The binder covers a largely helical patch on its target, a response regulatory domain-containing protein from Croceicoccus. Along this surface, leucine, valine and alanine side chains lie among charged and polar ones. The binder is a nanobody (VHH), and each chain is numbered sequentially, without an antibody numbering scheme.

Target sequence: MNEAAHRPVQVLVVDDEALVAFDIADQCEAAGYEVIGPALTLNQGLELVAQHTPSLALLDINIRNELVWPLARVLRERSVPTVFISANCRHAEIDNEFTAAACLDKPINWDQVMQTVAPLLGLPYAAD

Starting nanobody: EVQLVESGGGLVQAGGSLRLSCVASGITISNAVMAWYRQPPGNERDWVATIGEEGTAYADSVKGRFTVSRDNAKNTLYLQMNSLEPEDTATYYCWDIKNDIWGQGTLVTVSS

Structure prediction before any mutation:
Amino acid sequence: MNEAAHRPVQVLVVDDEALVAFDIADQCEAAGYEVIGPALTLNQGLELVAQHTPSLALLDINIRNELVWPLARVLRERSVPTVFISANCRHAEIDNEFTAAACLDKPINWDQVMQTVAPLLGLPYAAD
Amino acid sequence: EVQLVESGGGLVQAGGSLRLSCVASGITISNAVMAWYRQPPGNERDWVATIGEEGTAYADSVKGRFTVSRDNAKNTLYLQMNSLEPEDTATYYCWDIKNDIWGQGTLVTVSS
Repeated sequence: MNEAAHRPVQVLVVDDEALVAFDIADQCEAAGYEVIGPALTLNQGLELVAQHTPSLALLDINIRNELVWPLARVLRERSVPTVFISANCRHAEIDNEFTAAACLDKPINWDQVMQTVAPLLGLPYAAD
Repeated sequence: EVQLVESGGGLVQAGGSLRLSCVASGITISNAVMAWYRQPPGNERDWVATIGEEGTAYADSVKGRFTVSRDNAKNTLYLQMNSLEPEDTATYYCWDIKNDIWGQGTLVTVSS
């Protein structure tokens, strides 16, 4: 019996704008994923990774005047795929430190997000 | 000056136990999210365990054998390692994730 087939994909969501964070969470749940969070602060995100092993993370870069990099680092060290969703994807850290991570611009295009996320989870996505 | 200093490593026989310590200075770790990592000789660094205020998580390879804890009064993070196996041989590092501070590591060698 394949235990992985009976558990939903778990997606960590971190964004300090509550309406955005909950919208991301709702869209992930509509796609059949389980949401860890959403976390509205960097410390909440860090505590969630201390309790959970996400399949993938969707992270804003600026979180209440802090940058998400500490959380992104622990996720990379644990080999958790990360997609940044940000108003500003121009950060040296993305180019130099998080080279495997995609960065998608706000405002959010859900078809683009799901097209980016599904391959990272080993899942097909056909957004026609 | 902010430092994390690991200690307690050494040579141990398979099946034995060790407790590693990570003493923090210049920062308080009581509410911090901290981790243990290990680097086997000639290999990449592997995650071992993470501890926050609300809980812990462990790599599958150490579940049931290793326990992470902290003593807030001593500002110290611990890793209790039981039922040690030769594949646990590595340099063990503690990590203050938010501040991106690593210790210098302590070597654990597990012999057959």

All structures and outcomes here are computed, so statements about binding describe the quality of a predicted interface and rest on no experiment. A script chooses the mutations, and each mutant is built on and compared with the template, meaning the best design so far.

In the starting model, the binder's CDR1 and CDR2 loops lie over target Leu46, Glu47 and Ala50. CDR3 reaches from target Asn43 and Glu66 across to Arg73, Val74 and Glu77, while framework residues Tyr37 and Trp47 rest against target Glu77 and Arg78, respectively.

The first mutant, p.Val33Pro + p.Thr56Tyr, is far less likely to bind, by the model. In the template, Val33 of CDR1 sits against target Leu46 and Glu47, and Thr56 of CDR2 grazes target Ala50 and Gln51. The mutant cannot be placed reliably. Proline may distort the backbone or tyrosine may crowd the interface, but the effects cannot be separated.

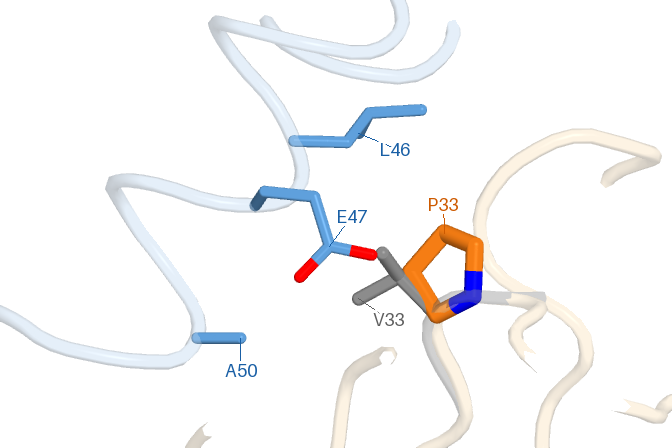
Close-up of p.Val33Pro laid onto the template's pose, with the old side chain in gray, the new one in orange and target Leu46, Glu47 and Ala50 in blue. Throughout, dashed lines are the polar contacts of just the one model drawn; only those that persist from model to model count as bonds in the text.

For p.Gly55Leu + p.Asp100Met, predicted affinity is much lower. Gly55 in CDR2 has only a glancing contact with target Ala50 and Gln51, whereas Asp100 in CDR3 forms a salt bridge with target Arg73. Methionine cannot supply that charge, and leucine restricts a flexible loop position. Either could explain why no dependable pose emerges.

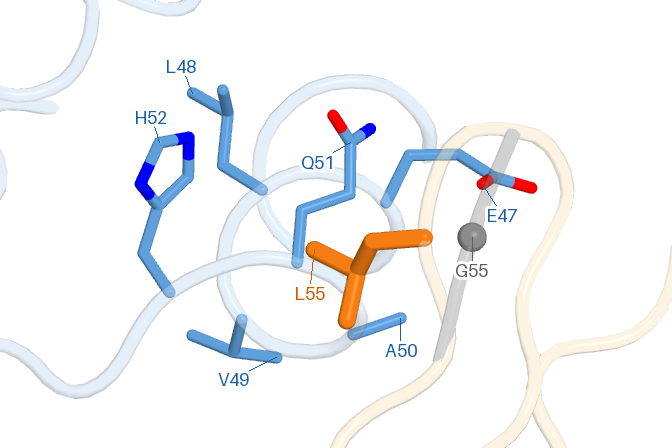
The p.Gly55Leu mutation on the template's pose, beside target residues Glu47 through His52.

On its own, p.Asp100Ile is strongly disfavored by the calculation. A branched hydrocarbon replaces the carboxylate that pairs with target Arg73, and the binder's placement becomes uncertain. As this is the only change, it suggests that the starting interface relies on that charge pair, though isoleucine may also disturb CDR3.

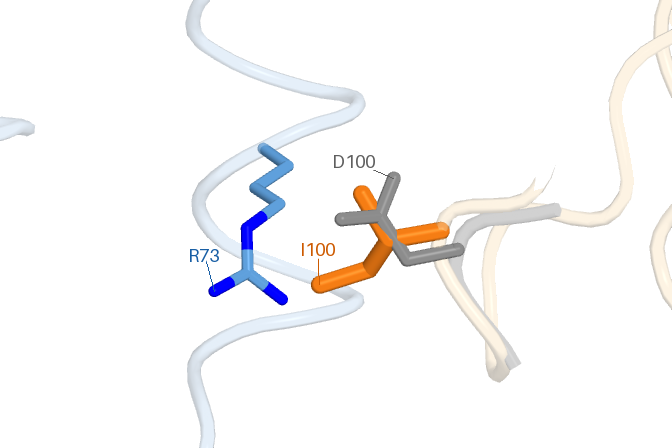
The p.Asp100Ile mutation overlaid on the template's pose, with target Arg73.

The mutant p.Ile51Leu + p.Gly55Arg has much lower predicted affinity. Both CDR2 positions lightly brush target Ala50 in the template, and Gly55 also approaches target Gln51. With so little direct contact to lose, a change in loop shape or the bulk of arginine is a plausible cause, but there is no trustworthy pose to check.

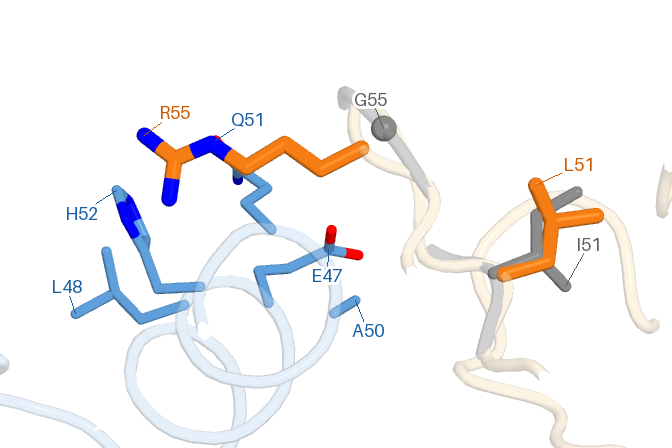
The p.Ile51Leu + p.Gly55Arg pair on the template's pose, near target Glu47, Ala50, Gln51 and His52.

With p.Gly55His, the nanobody is far less likely to bind, by the model. A ring now occupies a position that had no side chain, next to target Ala50 and Gln51, and the complex is no longer predicted with confidence. Glycine may be needed here for its small size or for the backbone angles it allows.

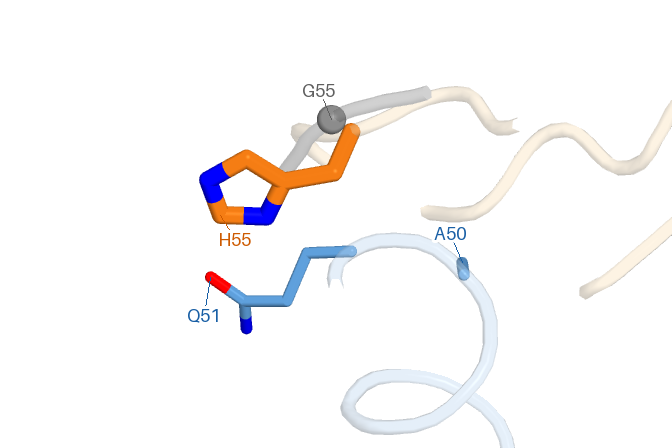
The p.Gly55His mutation with target Ala50 and Gln51.

The calculation disfavors p.Gly55Leu + p.Ala57Asp. In the template, Ala57 of CDR2 makes a backbone-to-backbone hydrogen bond with target Ala50, and the mutant's pose is too uncertain to tell whether it survives. The loss is smaller than for the other Gly55 replacements, but it again fits a preference for glycine. The separate effect of aspartate is unknown.

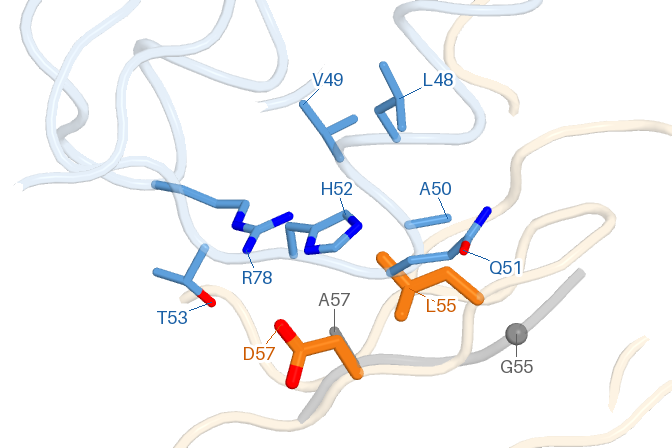
The p.Gly55Leu + p.Ala57Asp pair on the template's pose, with target Leu48 through Thr53 and Arg78.

Predicted affinity for p.Gly52Tyr + p.Asp100Gly is far lower. Gly52 in CDR2 skims target Glu47 and Ala50, where a tyrosine may not fit, and glycine at binder position 100 gives up the salt bridge to target Arg73. No convincing pose results. Since replacing Asp100 alone is already costly, this mutant says little about position 52.

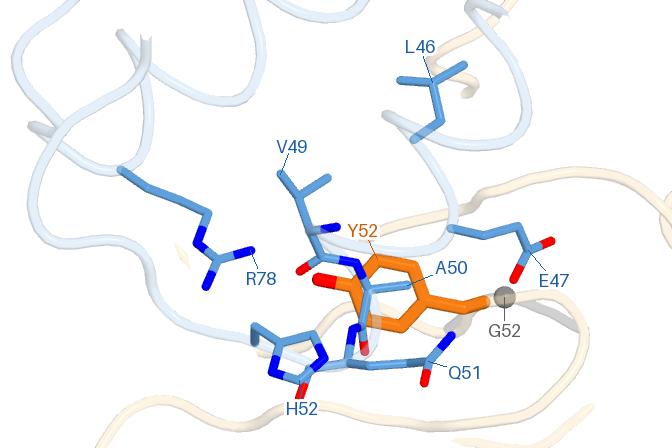
The p.Gly52Tyr mutation on the template's pose, among target residues including Leu46, Glu47, Ala50 and Gln51.

The combination p.Gly52Leu + p.Lys98Asn is heavily disfavored by the calculation. Lys98 in CDR3 hydrogen-bonds to target Asn43, lies along Leu46 and forms a salt bridge with Glu66. Asparagine is shorter and neutral, so it is unlikely to do all of this, while leucine adds bulk to CDR2. The mutant has no reliable placement, and either change could be responsible.

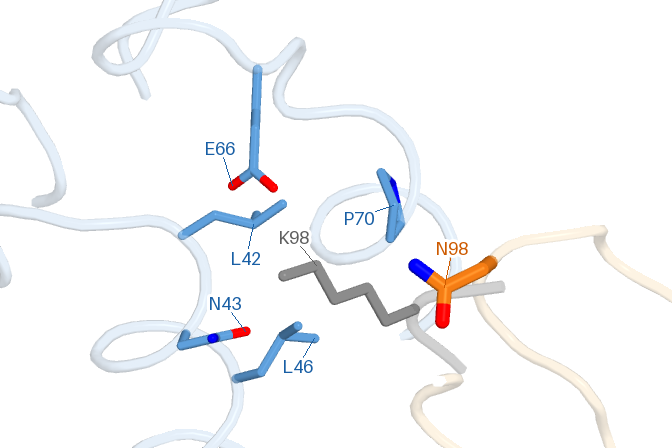
The p.Lys98Asn mutation with target Leu42, Asn43, Leu46, Glu66 and Pro70.

By the model, p.Val33Trp + p.Trp95Gln is much less likely to bind. Trp95 in CDR3 spreads its ring over target Arg73, Val74 and Glu77, and glutamine offers far less nonpolar surface. Meanwhile, a large ring replaces the compact valine against target Leu46 and Glu47. Lost packing, crowding or both may account for the unresolved pose.

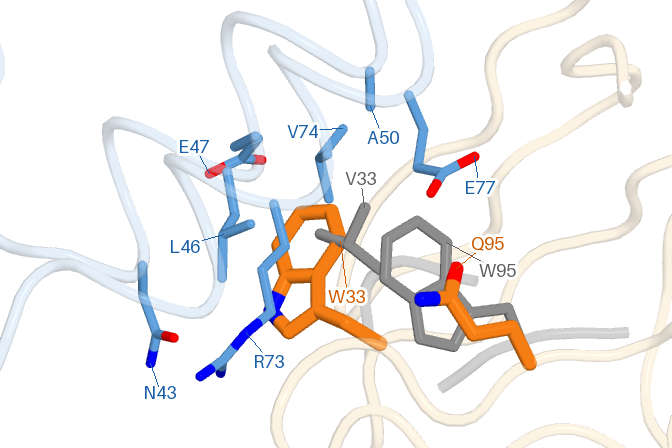
The p.Val33Trp + p.Trp95Gln pair with target residues including Leu46, Glu47, Arg73, Val74 and Glu77.

For p.Gly52His + p.Trp95Asp, predicted affinity is far lower. Aspartate removes the aromatic packing and would bring a negative charge near target Glu77, while histidine adds a ring beside target Glu47 and Ala50. The model settles on no clear arrangement, and neither mutation is tested alone. The starting design is still the template.

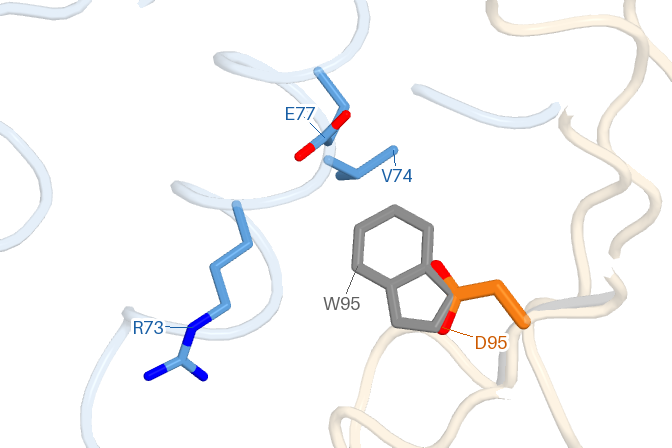
The p.Trp95Asp mutation on the template's pose, with target Arg73, Val74 and Glu77.

The mutant p.Glu54Ser + p.Ala57Asp is favored by the calculation and becomes the template. In CDR2, Ser54 keeps the backbone hydrogen bond to target Glu47 and adds one through its side chain. A hydroxyl is a natural partner for that carboxylate, which a glutamate would tend to repel. Asp57 hydrogen-bonds to target Gln51, replacing the backbone bond from Ala57 to target Ala50.

The whole pose also shifts. Binder Tyr37 leaves target Glu77 to hydrogen-bond with Arg78 and the Ala50 backbone, and binder Val33 gains contact with target Asn43. Binder Trp47 and Thr50 lose their packing against target Arg78 and Ala50, respectively. The gain belongs to the pair of mutations and may owe something to this rearrangement.

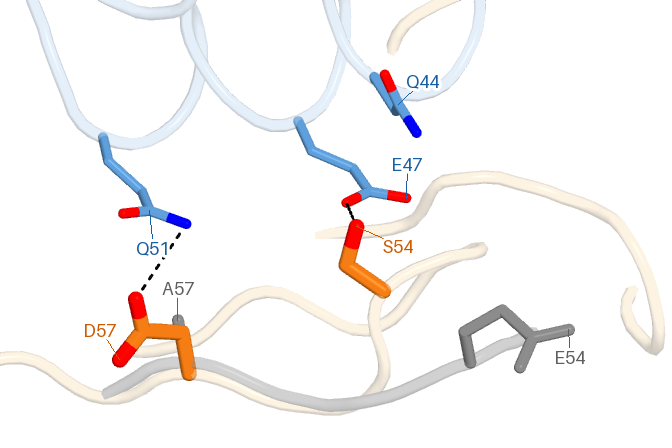
The p.Glu54Ser + p.Ala57Asp pair, with the old binder laid onto the new pose beside target Gln44, Glu47 and Gln51.

With p.Ile97Val, predicted affinity is higher, and the mutation is carried forward. In the shifted pose, Ile97 of CDR3 touches target Leu46 and Ala50. Valine, a carbon smaller, keeps only Leu46, and binder Trp47 also loses contact with target Ala50. These losses do not explain the gain, although the smaller side chain may sit more comfortably against the helix.

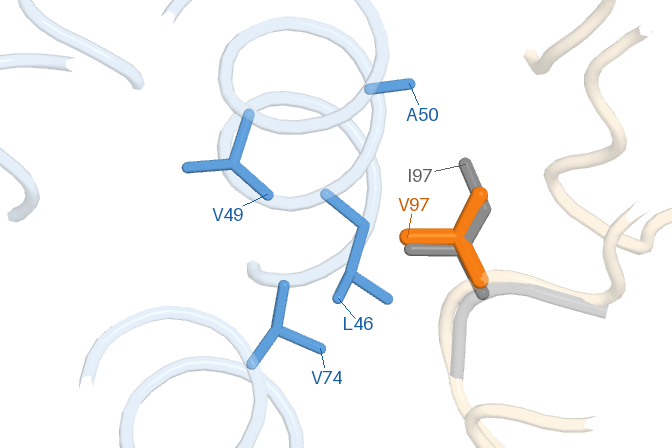
The p.Ile97Val mutation with target Leu46, Val49, Ala50 and Val74.

The mutant p.Ser54Leu + p.Val97Ile is less likely to bind, by the model. Leu54 rests against target Gln44 and Glu47 and retains the backbone hydrogen bond, but has no hydroxyl to offer Glu47. Ile97 contacts target Leu46 as valine does, and binder Trp47 regains target Ala50. The missing hydroxyl may matter, but undoing the previous gain could be enough.

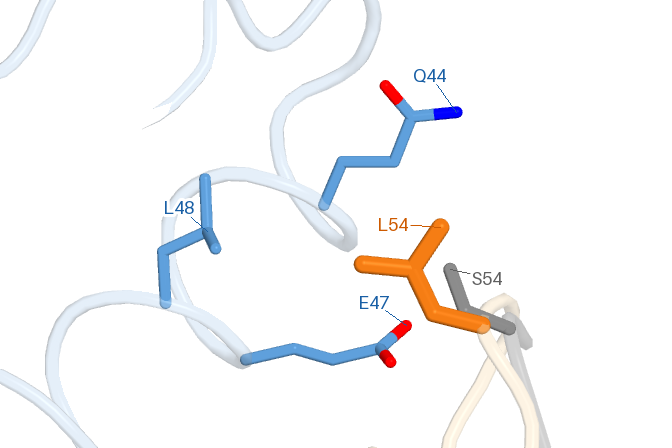
The p.Ser54Leu mutation with target Gln44, Glu47 and Leu48.

The calculation strongly disfavors p.Asp57Lys. The template's Asp57 hydrogen-bonds to target Gln51, and with a long, positively charged lysine in its place, no credible pose is found. This part of the interface appears to prefer a short side chain, a negative one or both.

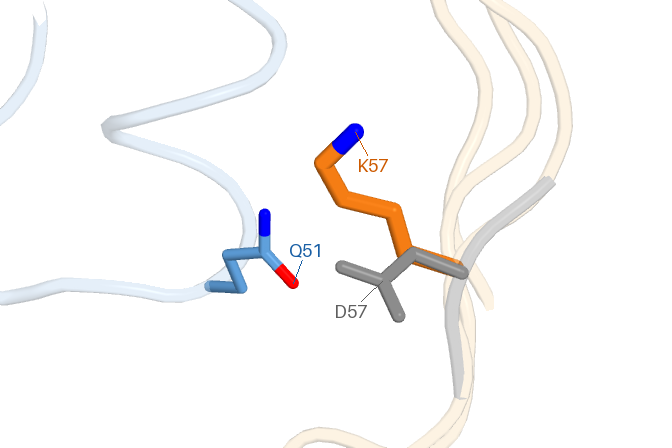
The p.Asp57Lys mutation overlaid on the template's pose, with target Gln51.

By the model, p.Thr28Ser + p.Lys98Tyr is more likely to bind, and both mutations join the template. Position 28 in CDR1 has no consistent target contact before or after. Tyr98 gives up the lysine's salt bridge to target Glu66 but keeps Leu46 and Pro70 and adds Leu42, a nonpolar cluster well suited to an aromatic ring.

Elsewhere, binder Glu53 exchanges hydrogen bonds with target Thr41 and Gln44 for one with Asn43, and binder Val97 reaches target Ala50. Target Arg78 gains a salt bridge with binder Asp100 and loses its hydrogen bond with binder Tyr37. Its location makes Tyr98 the likelier cause of the gain, though this mutant does not isolate it.

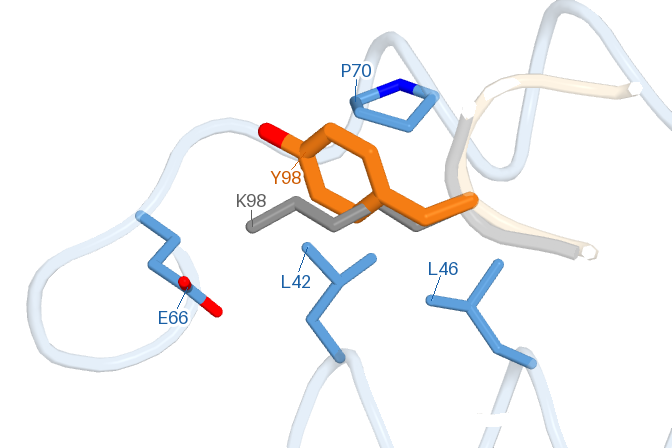
The p.Lys98Tyr mutation with target Leu42, Leu46, Glu66 and Pro70.

For p.Glu53Gln, predicted affinity is much lower. This CDR2 mutation removes a charge while nearly preserving shape. Like glutamate, Gln53 lies against target Asn43, hydrogen-bonds to it and keeps the backbone bond to target Glu47. The contacts therefore do not explain the drop, and a role for the negative charge is only an inference.

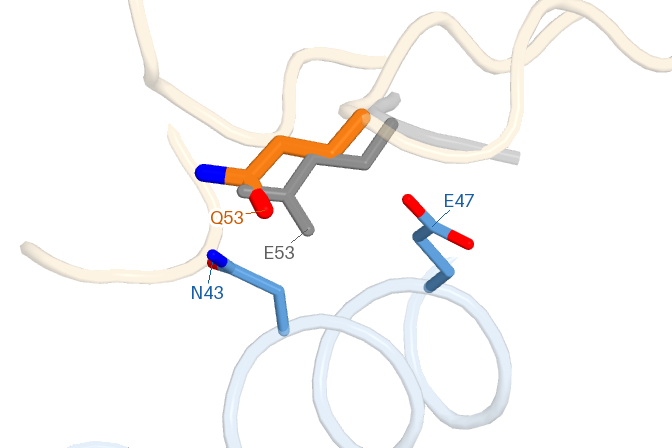
The p.Glu53Gln mutation with target Asn43 and Glu47.

The pair p.Asp57Asn + p.Val97Ile is disfavored by the calculation. Asp57 only grazes target Gln51 in this template, and asparagine packs more closely against it, while Ile97 keeps target Leu46 but loses Ala50. Binder Tyr37 recovers its hydrogen bond to target Arg78, but binder Asp100 loses its salt bridge there, and binder Glu53 loses its hydrogen bond to target Asn43. The result fits the earlier preference for valine, leaving the role of asparagine open.

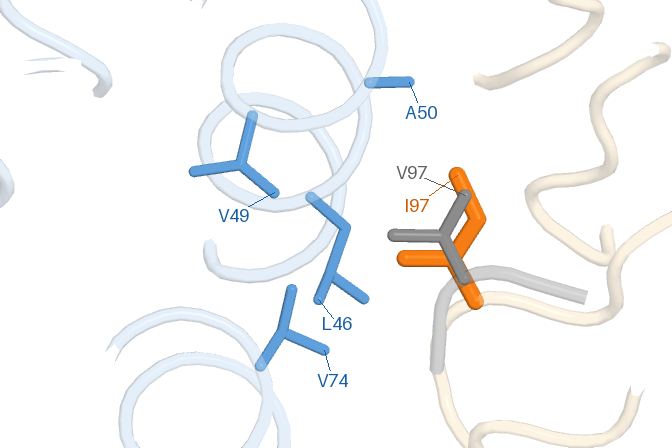
The p.Val97Ile mutation with target Leu46, Val49, Ala50 and Val74.

Predicted affinity is lower for p.Ser54Glu + p.Tyr98Lys, which restores two starting residues. Glu54 loses the serine's hydrogen bonding to target Glu47 and makes no lasting contact, as might be expected of like charges. Lys98 still touches target Leu46 and Pro70, but loses Leu42 without recovering the salt bridge to Glu66. Both changes plausibly contribute.

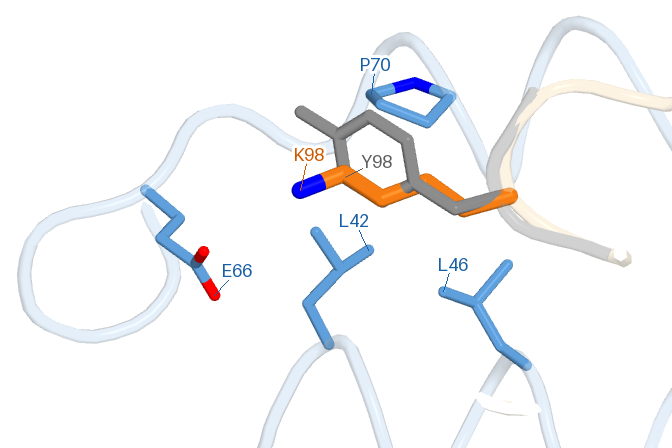
The p.Tyr98Lys mutation with target Leu42, Leu46, Glu66 and Pro70.

The mutant p.Asp57Lys + p.Val97Ile is far less likely to bind, by the model. In the template, Asp57 lies near target Gln51 and Val97 against target Leu46 and Ala50, but the mutant cannot be positioned with any certainty. Each substitution is unfavorable in an earlier single-residue comparison, and the size of this drop resembles that for lysine alone.

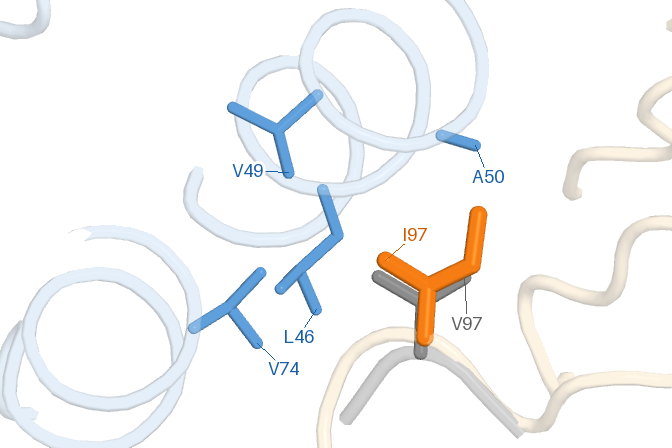
The p.Val97Ile mutation on the template's pose, with target Leu46, Val49, Ala50 and Val74.

The best design overall is p.Thr28Ser + p.Glu54Ser + p.Ala57Asp + p.Ile97Val + p.Lys98Tyr. Its interface is modelled with confidence, and its predicted affinity is far higher than that of the starting nanobody.

Final sequence: EVQLVESGGGLVQAGGSLRLSCVASGISISNAVMAWYRQPPGNERDWVATIGESGTDYADSVKGRFTVSRDNAKNTLYLQMNSLEPEDTATYYCWDVYNDIWGQGTLVTVSS

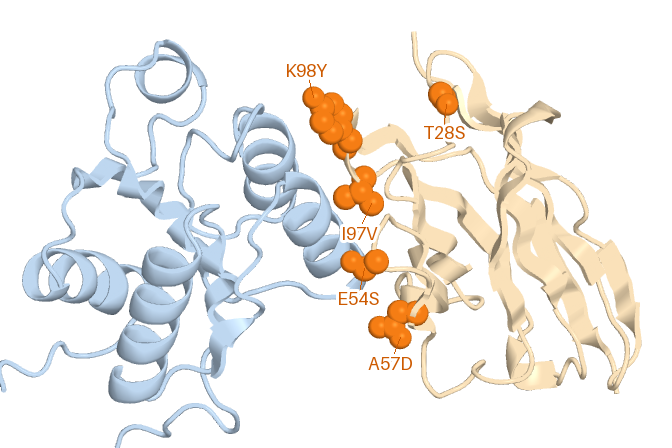
The whole final complex, with the target in pale blue, the binder in pale orange and the side chains that differ from the start as orange spheres.

Against this target, the predictions favor a binder that covers the exposed nonpolar side chains and meets their polar neighbors with suitable partners. In CDR3, that means tyrosine at 98 over target Leu42, Leu46 and Pro70, and valine in preference to isoleucine at 97, against target Leu46 and Ala50. The best design also retains Trp95 against target Ala50, Val74 and Arg78, and Val33 against target Asn43, Leu46 and Glu47, though these two are only ever mutated alongside other positions. Binder Tyr37, Trp47 and Thr50 complete the cover over target Ala50 and Gln51 and remain untested.

Among the polar positions, the predictions favor a small hydrogen-bond donor at 54 for target Glu47, together with aspartate at 57 near target Gln51. They also favor keeping Glu53 beside target Asn43 and keeping Asp100, which pairs with target Arg78 in the final model despite the nearby negative charge of target Glu77. The changes they argue against most clearly are lysine at 57, glutamine at 53, a nonpolar residue at 100 and a bulky replacement for Gly55, with less direct evidence against enlarging Gly52.